# Antibody Fv design against a Stramenopiles ubiquitin-like protein

The target is a ubiquitin-like domain-containing protein from Stramenopiles. Its site spans a largely hydrophobic patch of strand, helix and loop, together with the adjoining C-terminal tail.

Target sequence: MQNHSQLRSTMSDETPNDAANAGGEKKAEAITIRVKDQSGEETFFKVKPNTKMEKIFSAYAQRKGVPVSALRFLLDGTRISGDQTPKMLELEDQDQIDCALEQVGGF

Starting Fv: VH: QVQLQQWGAGLLKPSETLSLTCAVYGGSFSWVTLSWIRQPPGKGLEWIGEILDGRETNYNPSLKSRVTMSVDTSKNQFSLKVSSVTAADTAVYFCARISKNLDTTAVWGKGTTVTVSS VL: QSVLTQPPSASGTPGQRVSISCSGSSSNIGAKDVWWYQQLPGTAPKLLIFDNNQRPSGVPDRFSGSKSGTSASLAISGLRSEDEADYYCAAWDDSLNAGVFGTGTKVTVL

Predicted structure:
Amino acid sequence: MQNHSQLRSTMSDETPNDAANAGGEKKAEAITIRVKDQSGEETFFKVKPNTKMEKIFSAYAQRKGVPVSALRFLLDGTRISGDQTPKMLELEDQDQIDCALEQVGGF
Amino acid sequence: QVQLQQWGAGLLKPSETLSLTCAVYGGSFSWVTLSWIRQPPGKGLEWIGEILDGRETNYNPSLKSRVTMSVDTSKNQFSLKVSSVTAADTAVYFCARISKNLDTTAVWGKGTTVTVSS
Amino acid sequence: QSVLTQPPSASGTPGQRVSISCSGSSSNIGAKDVWWYQQLPGTAPKLLIFDNNQRPSGVPDRFSGSKSGTSASLAISGLRSEDEADYYCAAWDDSLNAGVFGTGTKVTVL
Repeated sequence: MQNHSQLRSTMSDETPNDAANAGGEKKAEAITIRVKDQSGEETFFKVKPNTKMEKIFSAYAQRKGVPVSALRFLLDGTRISGDQTPKMLELEDQDQIDCALEQVGGF
Repeated sequence: QVQLQQWGAGLLKPSETLSLTCAVYGGSFSWVTLSWIRQPPGKGLEWIGEILDGRETNYNPSLKSRVTMSVDTSKNQFSLKVSSVTAADTAVYFCARISKNLDTTAVWGKGTTVTVSS
Repeated sequence: QSVLTQPPSASGTPGQRVSISCSGSSSNIGAKDVWWYQQLPGTAPKLLIFDNNQRPSGVPDRFSGSKSGTSASLAISGLRSEDEADYYCAAWDDSLNAGVFGTGTKVTVL
């Protein structure tokens, strides 16, 4: 199995203007994040590098029919928070985030 | 409404392996936490471990060298094994299922009394 | 060793308010949500409070939970004889990488 988890770029050409949908500049700045659950099922999100991860987490939880508080999200095995952005996490196009059920004490 | 039924041998000798099974009726294993908890006579609750979404296992560090939990999704069952038992393993053992989908629920089995004799 | 400490007992007369503390640390209550369980004599525990202060369907609103810093509290207002039970807090502990239960509190209705 090939390991593609390290597709991160240390240099990203981010522009603040993302208004043009058909012009390609919006697509060139937006990246696709793959969210993979414990069954191996992937869900794709197209986001700008400055988007708070909480938007991705909430949208993912809504699609799965569970509250976002029931989930934890991991980048390379390390928990990430909703206050972070793809830019802060140095995510690149097609990078993967893992989603797992939150650890529950006492049960 | 979800119900859990549990079974297994209740009387063991030291060094034997404790084996318990819990069946889940009326609920799925998707996006749920399946757990085992025990309670020694007259004492408090002790968390043994959990299976998250049928895949990830977490075990109490004081027990994890002797504990294995497993899932059989085709039968809607999950199981506990504790190897090399001693008198300290005498307890009531509970299985439990937590679902946090639309309405958070936690359902427990009725418990299985396990006695480790000499 | 107990990770989550509760008083061993609490008591009140019918109609009174009883509070049960649960003392933990930054690796558990300080970082993770607290759950509370009621265990009536001779029965399995029942979920009473989840995520610090949320009640599952069917739990009366006279049960409430709160959390501040590394401590949590369960309050029972309008105490009734059927509330006589053992009560346990529970949380995940990041240092142990494990779930933990509190030491338990026996509530007696006088």

All structures and binding outcomes here are computed predictions, not measurements. Numbering runs sequentially along each chain. Binder residues are marked heavy or light, and unmarked residues belong to the target. Each candidate derives from the best design so far, called the parent.

## The heavy-chain loops and the folded domain

Compared with the starting Fv, the candidate carrying heavy Asp53Gly + light Asp33Asn shows a large gain in predicted affinity. Heavy position 53 only grazes Gln38 and Leu101 before and after, and light position 33 makes no lasting contact. Elsewhere, heavy Trp31 gains Ala100, heavy Glu50 hydrogen-bonds to Gln103, and light Trp92 replaces light Tyr37 against Phe107. Removing negative charge or freeing a loop may let these neighbours settle. Both changes are carried forward.

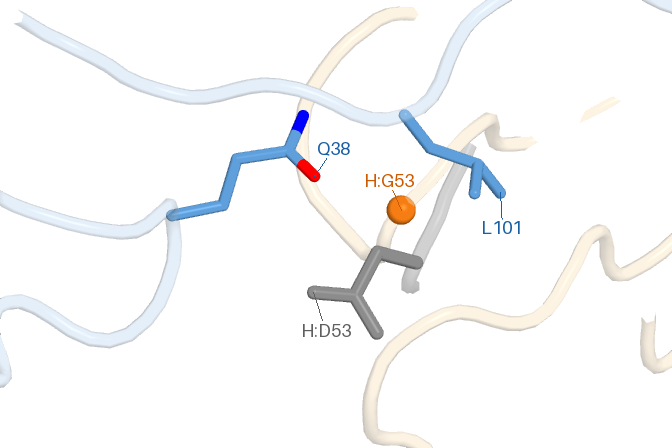
Heavy Asp53Gly is shown near target Gln38 and Leu101, with the old side chain gray, the new one orange and target residues blue. Each close-up shows one of several predicted models, with close polar atoms joined by dashes; only those that persist from model to model count as bonds in the text.

The model indicates that heavy Trp31Phe + heavy Thr57Arg + heavy Asn101Leu greatly weakens the interface. Heavy Trp31 lies against Asp37, Tyr60, Val66, Leu71, Cys99, Ala100 and Leu101, whereas phenylalanine reaches only Lys64, Val66 and Leu71. Heavy Leu101 picks up Val66, and heavy position 57 stays off the target. The smaller ring probably underfills the patch, although its effect is not isolated.

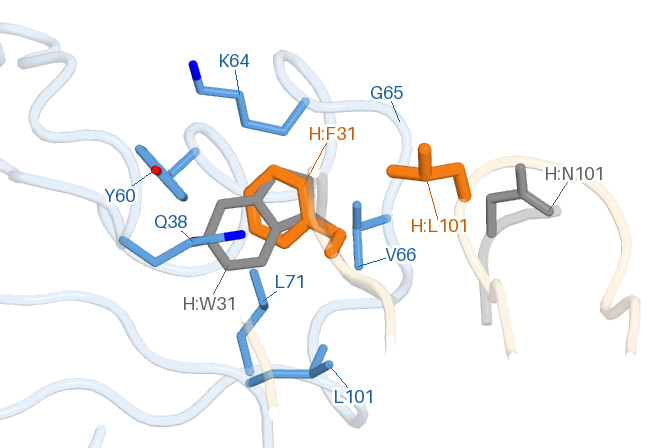
Heavy Trp31Phe + heavy Asn101Leu is shown with target Tyr60, Lys64, Val66 and Leu71.

Applied to the parent, heavy Trp31Leu + heavy Thr33Ala + heavy Arg55Lys is predicted to be detrimental to binding. Heavy Leu31 covers only Lys64, Leu71 and Leu101, and heavy Lys55 lacks the arginine's hydrogen bond to the Gln38 backbone. Heavy position 33 still skims Leu101, and the pose shifts. Reduced packing and the missing bond may both contribute.

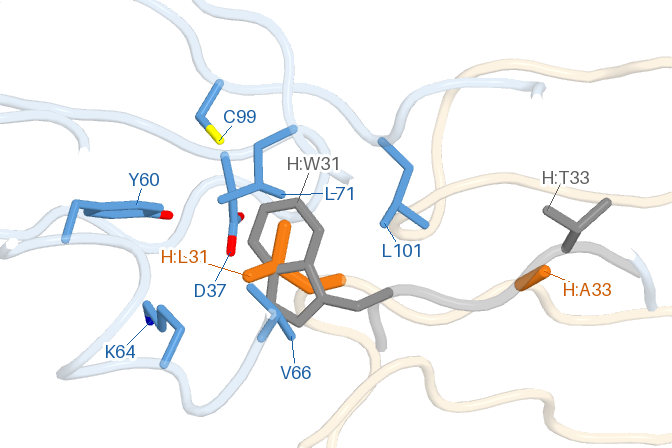
Heavy Trp31Leu + heavy Thr33Ala is shown with target Tyr60, Lys64, Leu71 and Leu101.

Should heavy Lys100Leu + light Gln54Glu be adopted, the target is expected to be held much more weakly. In the parent, heavy Lys100 rests on Val104, while light Gln54 has no stable partner. The candidate cannot be placed reliably, so its contacts offer no explanation.

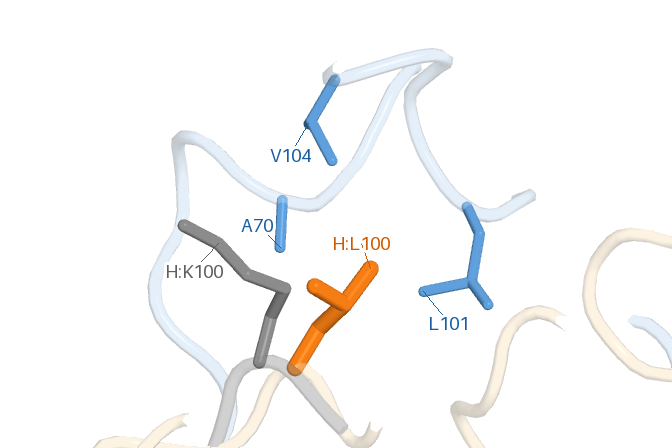
Heavy Lys100Leu is shown with target Ala70, Leu101 and Val104.

## The pocket around the target's tail

Relative to the parent, the binder carrying heavy Ser35Met + heavy Ile98Glu shows a large loss of predicted affinity. The serine's hydrogen bond to the Phe107 backbone disappears, as does the isoleucine's packing on Gly106 and Phe107. The pose shifts, and heavy Glu50 trades Gln103 for the tail glycines. A carboxylate is probably ill suited to a pocket holding an aromatic, C-terminal residue.

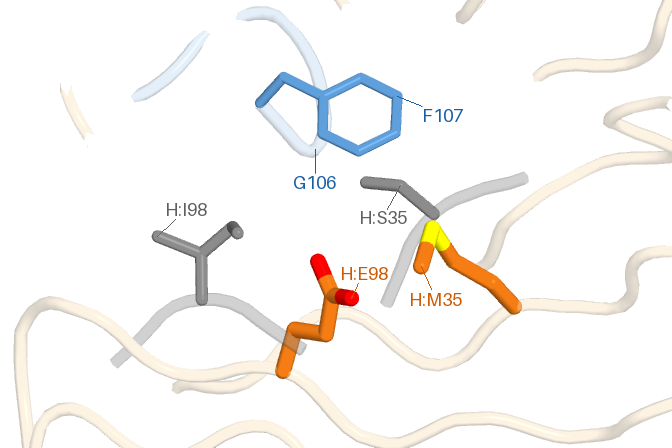
Heavy Ser35Met + heavy Ile98Glu is shown with target Gly106 and Phe107.

According to the model, heavy Arg55His + light Gly99Arg weakens the interface sharply. Histidine preserves the Gln38 contacts. Light Arg99 bonds to the Val104 and Gly105 backbone and presses on Phe107, which glycine only brushed. However, heavy Ser35 and heavy Glu50 lose their hydrogen bonds, suggesting that the added bulk displaces the tail.

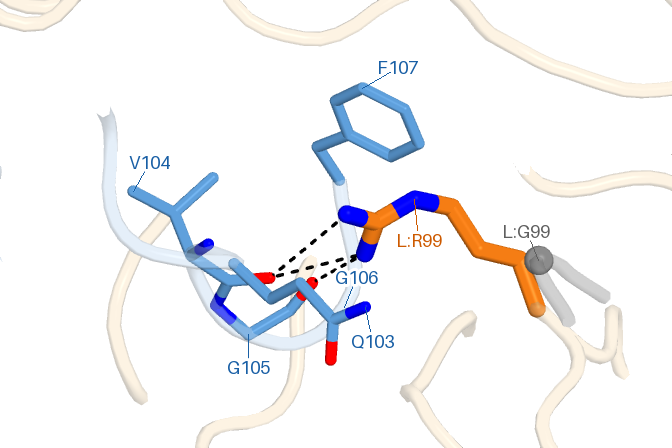
Light Gly99Arg is shown with target Gln103 through Phe107.

In this binder, heavy Glu56Asp + heavy Leu102Ile + light Gly99Asp is predicted to be strongly detrimental. Heavy Asp56 keeps the salt bridge to Arg72, and heavy Ile102 gives up a marginal contact with Gly65. Light Asp99 bonds to the Gly106 and Phe107 backbone, but heavy Ser35 and heavy Arg55 lose their hydrogen bonds. Again, new tail contacts seem to cost existing ones.

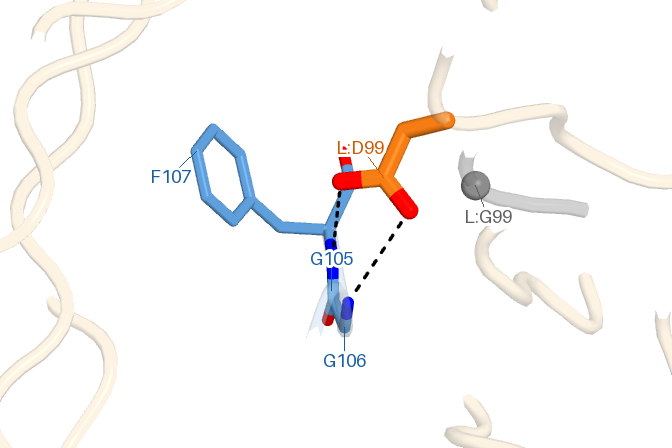
Light Gly99Asp is shown with target Gly105, Gly106 and Phe107.

If heavy Leu52Phe + light Gly99Pro is adopted, the modelled hold on the target becomes far weaker. The parent's heavy Leu52 lies along Leu101, Glu102 and Gln103. A larger ring could crowd this stretch, and proline could distort the light-chain loop, but no dependable pose emerges to test either idea.

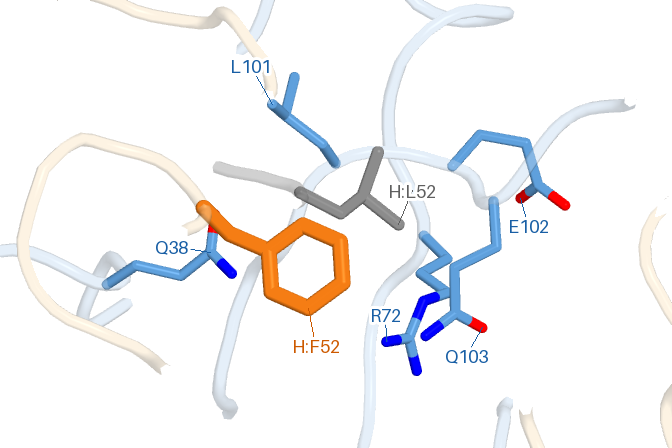
Heavy Leu52Phe is shown with target Leu101, Glu102 and Gln103.

Against the parent, the candidate with heavy Ser35Met + light Ala90Leu shows much lower computed affinity. Both original residues touch Phe107, through a backbone hydrogen bond and packing respectively, and neither replacement does. The pose shifts, and heavy Trp47 also loses Phe107. The larger side chains plausibly take up space that this residue needs.

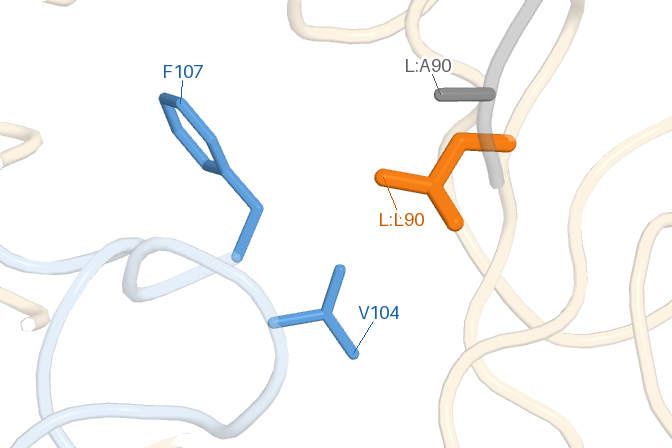
Light Ala90Leu is shown with target Val104 and Phe107.

## The loops around the base of the tail

The model finds that heavy Glu50Tyr + heavy Leu52His severely weakens the interface. These changes replace a hydrogen-bond partner of Gln103 and the aliphatic side chain beside it. Rings may fit poorly here, but the candidate's placement is uncertain.

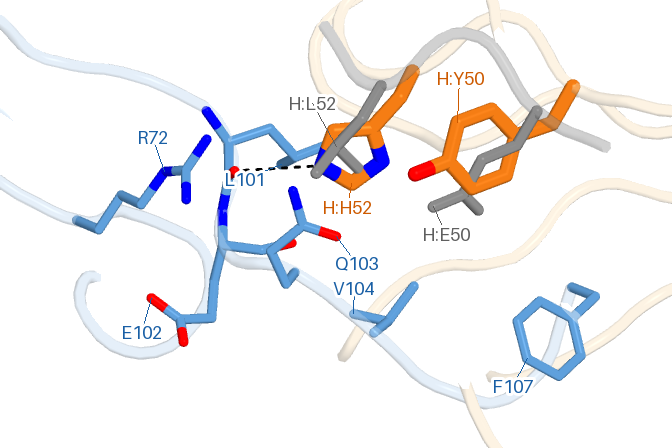
Heavy Glu50Tyr + heavy Leu52His is shown with target Leu101, Glu102 and Gln103.

Introduced into the parent, heavy Trp31Val + heavy Thr33Pro + heavy Gly53Gln is predicted to be highly unfavorable for binding. No trustworthy pose results. Valine is unlikely to match the tryptophan's coverage, and the other changes, at positions with only glancing contacts, could alter loop shape.

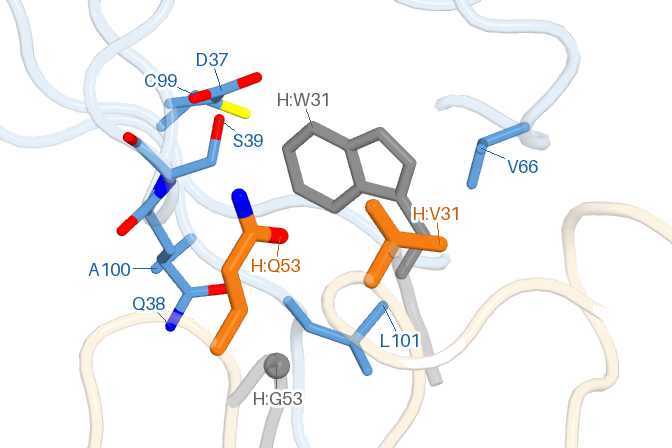
Heavy Trp31Val + heavy Gly53Gln is laid onto the parent's pose, with target Asp37, Gln38, Val66 and Leu101.

With heavy Ile98Tyr + light Trp92Asn in place, the target is expected to be held far more loosely. Both parent residues flank Phe107, and light Trp92 also meets Gln103. Disruption of this hydrophobic lining is a reasonable inference, though the new arrangement is unresolved.

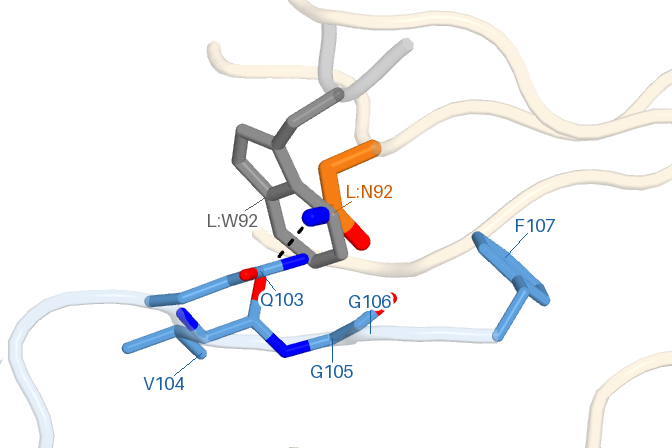
Light Trp92Asn is shown with target Gln103 through Phe107.

## Heavy CDR3, heavy CDR1 and the light-chain rim

Compared with the parent, the binder carrying heavy Lys100Leu + heavy Asn101Leu shows a large drop in predicted affinity. The lysine's packing on Val104 is lost, and both leucines merely skim the surface around Val66. Heavy Trp31 loses Ala100, and light Trp92 loses Phe107. Hydrophobicity without close fit apparently offers little here.

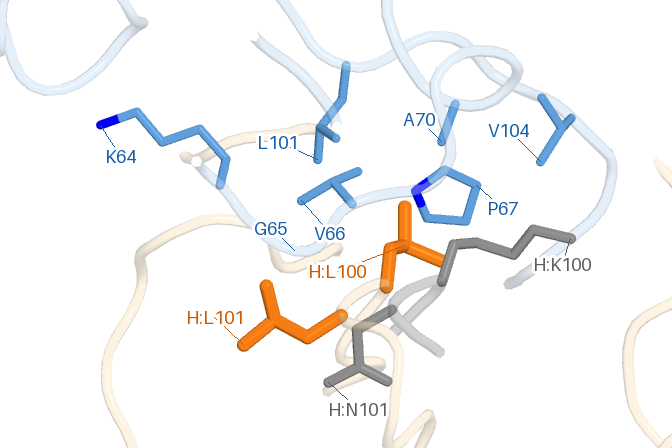
Heavy Lys100Leu + heavy Asn101Leu is shown with target Gly65, Val66, Pro67 and Val104.

The model indicates that light Gln54Glu + light Val100Phe strengthens the interface. Light position 54 remains out of contact, and light position 100 still only grazes Phe107, so the contacts do not explain the gain. Both changes are carried forward. The result also suggests that heavy Lys100Leu drove the loss when paired earlier with light Gln54Glu.

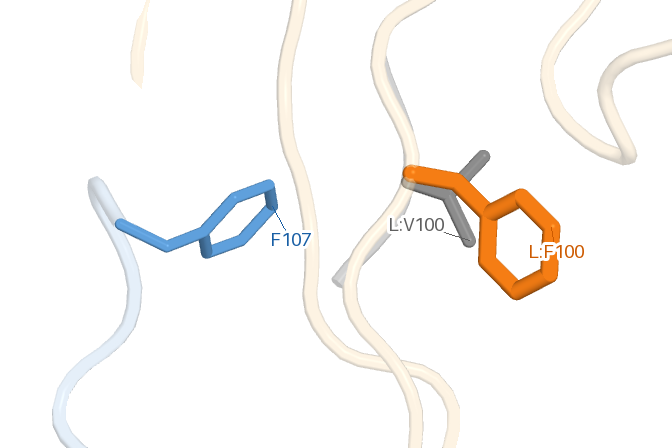
Light Val100Phe is shown with target Phe107.

Applied to this new parent, heavy Leu52Asn + heavy Lys100Thr is predicted to impair binding greatly. Heavy Leu52 covers Leu101 through Gln103 in the parent, and heavy Lys100 now spans Pro67, Ala70 and Val104. Short polar side chains probably cannot supply that packing, although the candidate has no reliable pose.

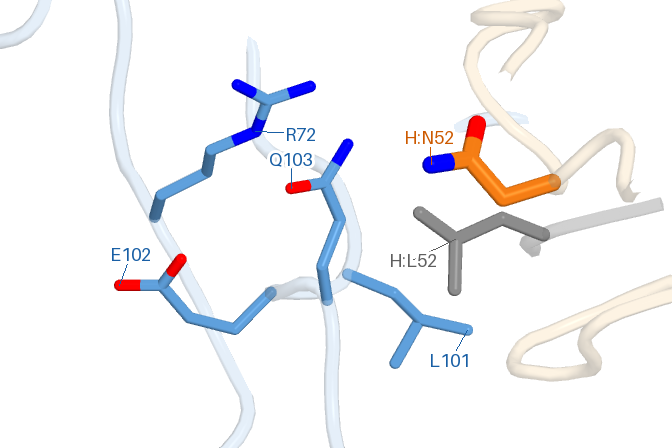
Heavy Leu52Asn is shown with target Arg72, Leu101, Glu102 and Gln103.

Should light Lys32Arg + light Phe100Leu be adopted, the target is expected to be held about equally tightly. Light Arg32 turns a faint contact with Gln103 into a hydrogen bond to its backbone, while light Leu100 remains at the fringe of Phe107. The pair brings no evident advantage, and the parent is retained.

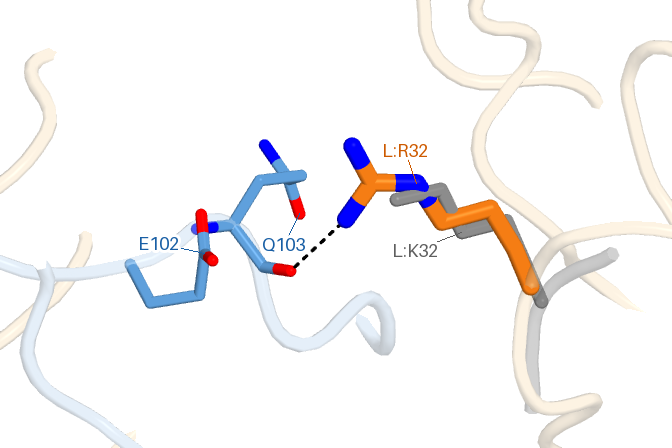
Light Lys32Arg is shown with target Glu102 and Gln103.

Relative to the parent, the candidate with heavy Trp31Met + heavy Ser35Leu + light Ala91Phe shows a steep loss of computed affinity. It removes the broad indole from the hydrophobic patch and adds bulk near Phe107. Either could be responsible, and the pose is too uncertain to distinguish them.

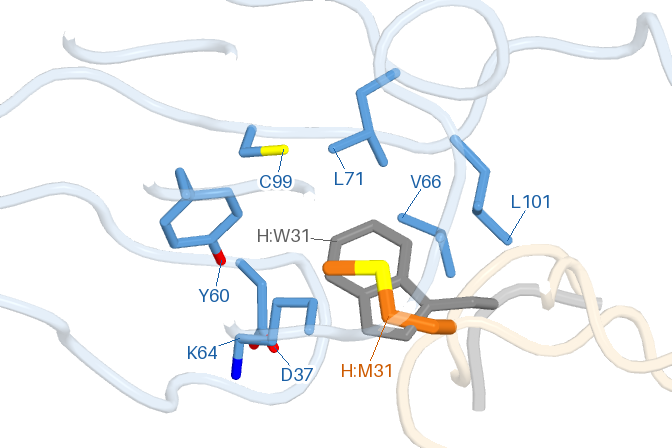
Heavy Trp31Met is shown with target Tyr60, Val66, Leu71 and Leu101.

In the model, heavy Thr33Ile + heavy Lys100Tyr + heavy Asp103Pro strengthens the interface. Heavy Tyr100 keeps the lysine's partners and adds Leu101, heavy Ile33 makes only slight contacts, and heavy Pro103 makes no steady ones. Heavy Leu102 gains a backbone hydrogen bond with Gly65 and packs against Gly65 and Val66, while heavy Ser35 and light Trp35 lose hydrogen bonds to the tail. The ring may improve coverage while proline steadies the loop, but no change is isolated. All three are kept.

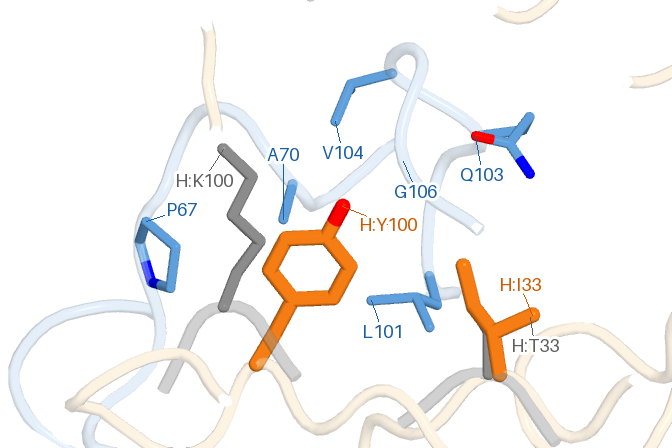
Heavy Thr33Ile + heavy Lys100Tyr is shown with target Pro67, Ala70, Leu101 and Val104.

## The assembled interface

The best design carries heavy Thr33Ile + heavy Asp53Gly + heavy Lys100Tyr + heavy Asp103Pro + light Asp33Asn + light Gln54Glu + light Val100Phe. Its interface is modelled with confidence, and its predicted binding is far better than that of the starting Fv.

Final Fv: VH: QVQLQQWGAGLLKPSETLSLTCAVYGGSFSWVILSWIRQPPGKGLEWIGEILGGRETNYNPSLKSRVTMSVDTSKNQFSLKVSSVTAADTAVYFCARISYNLPTTAVWGKGTTVTVSS VL: QSVLTQPPSASGTPGQRVSISCSGSSSNIGAKNVWWYQQLPGTAPKLLIFDNNERPSGVPDRFSGSKSGTSASLAISGLRSEDEADYYCAAWDDSLNAGFFGTGTKVTVL

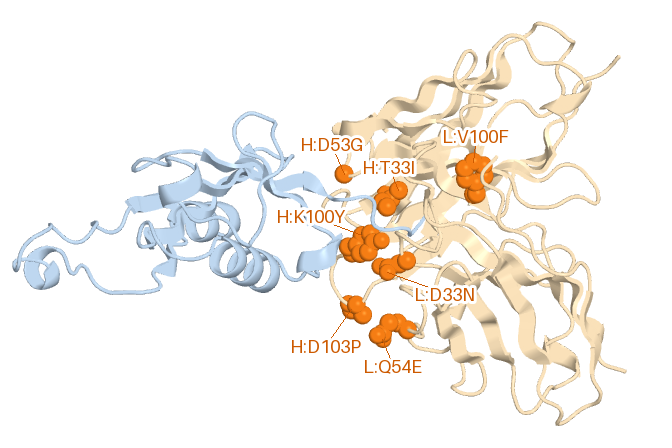
The whole final complex is shown with the target pale blue, the binder pale orange and side chains that differ from the start as orange spheres.

On the folded domain, the predictions favor broad aromatic side chains: tryptophan at heavy 31 and, with its accompanying changes, tyrosine at heavy 100. Heavy Leu102 lies along Gly65 through Pro67, and heavy Leu52 covers the base of the tail, with glycine beside it at heavy 53. The polar anchors are heavy Glu50 to Gln103, heavy Arg55 to Gln38, and heavy Glu56 to Arg72.

For the tail, they favor a roomy hydrophobic pocket around Phe107, lined by heavy Trp47, heavy Ile98, light Ala90 and light Phe101. Light Trp35 and light Trp92 lie against the tail glycines, while light Lys32, light Asn33 and light Tyr37 hydrogen-bond to the tail backbone.

The predictions argue against shrinking heavy Trp31, replacing heavy Leu52 or heavy Ile98, placing leucine at heavy 100, and enlarging heavy Ser35, light Ala90 or light Gly99, even when new hydrogen bonds result. Because every candidate combines changes, these preferences are inferred from recurring patterns.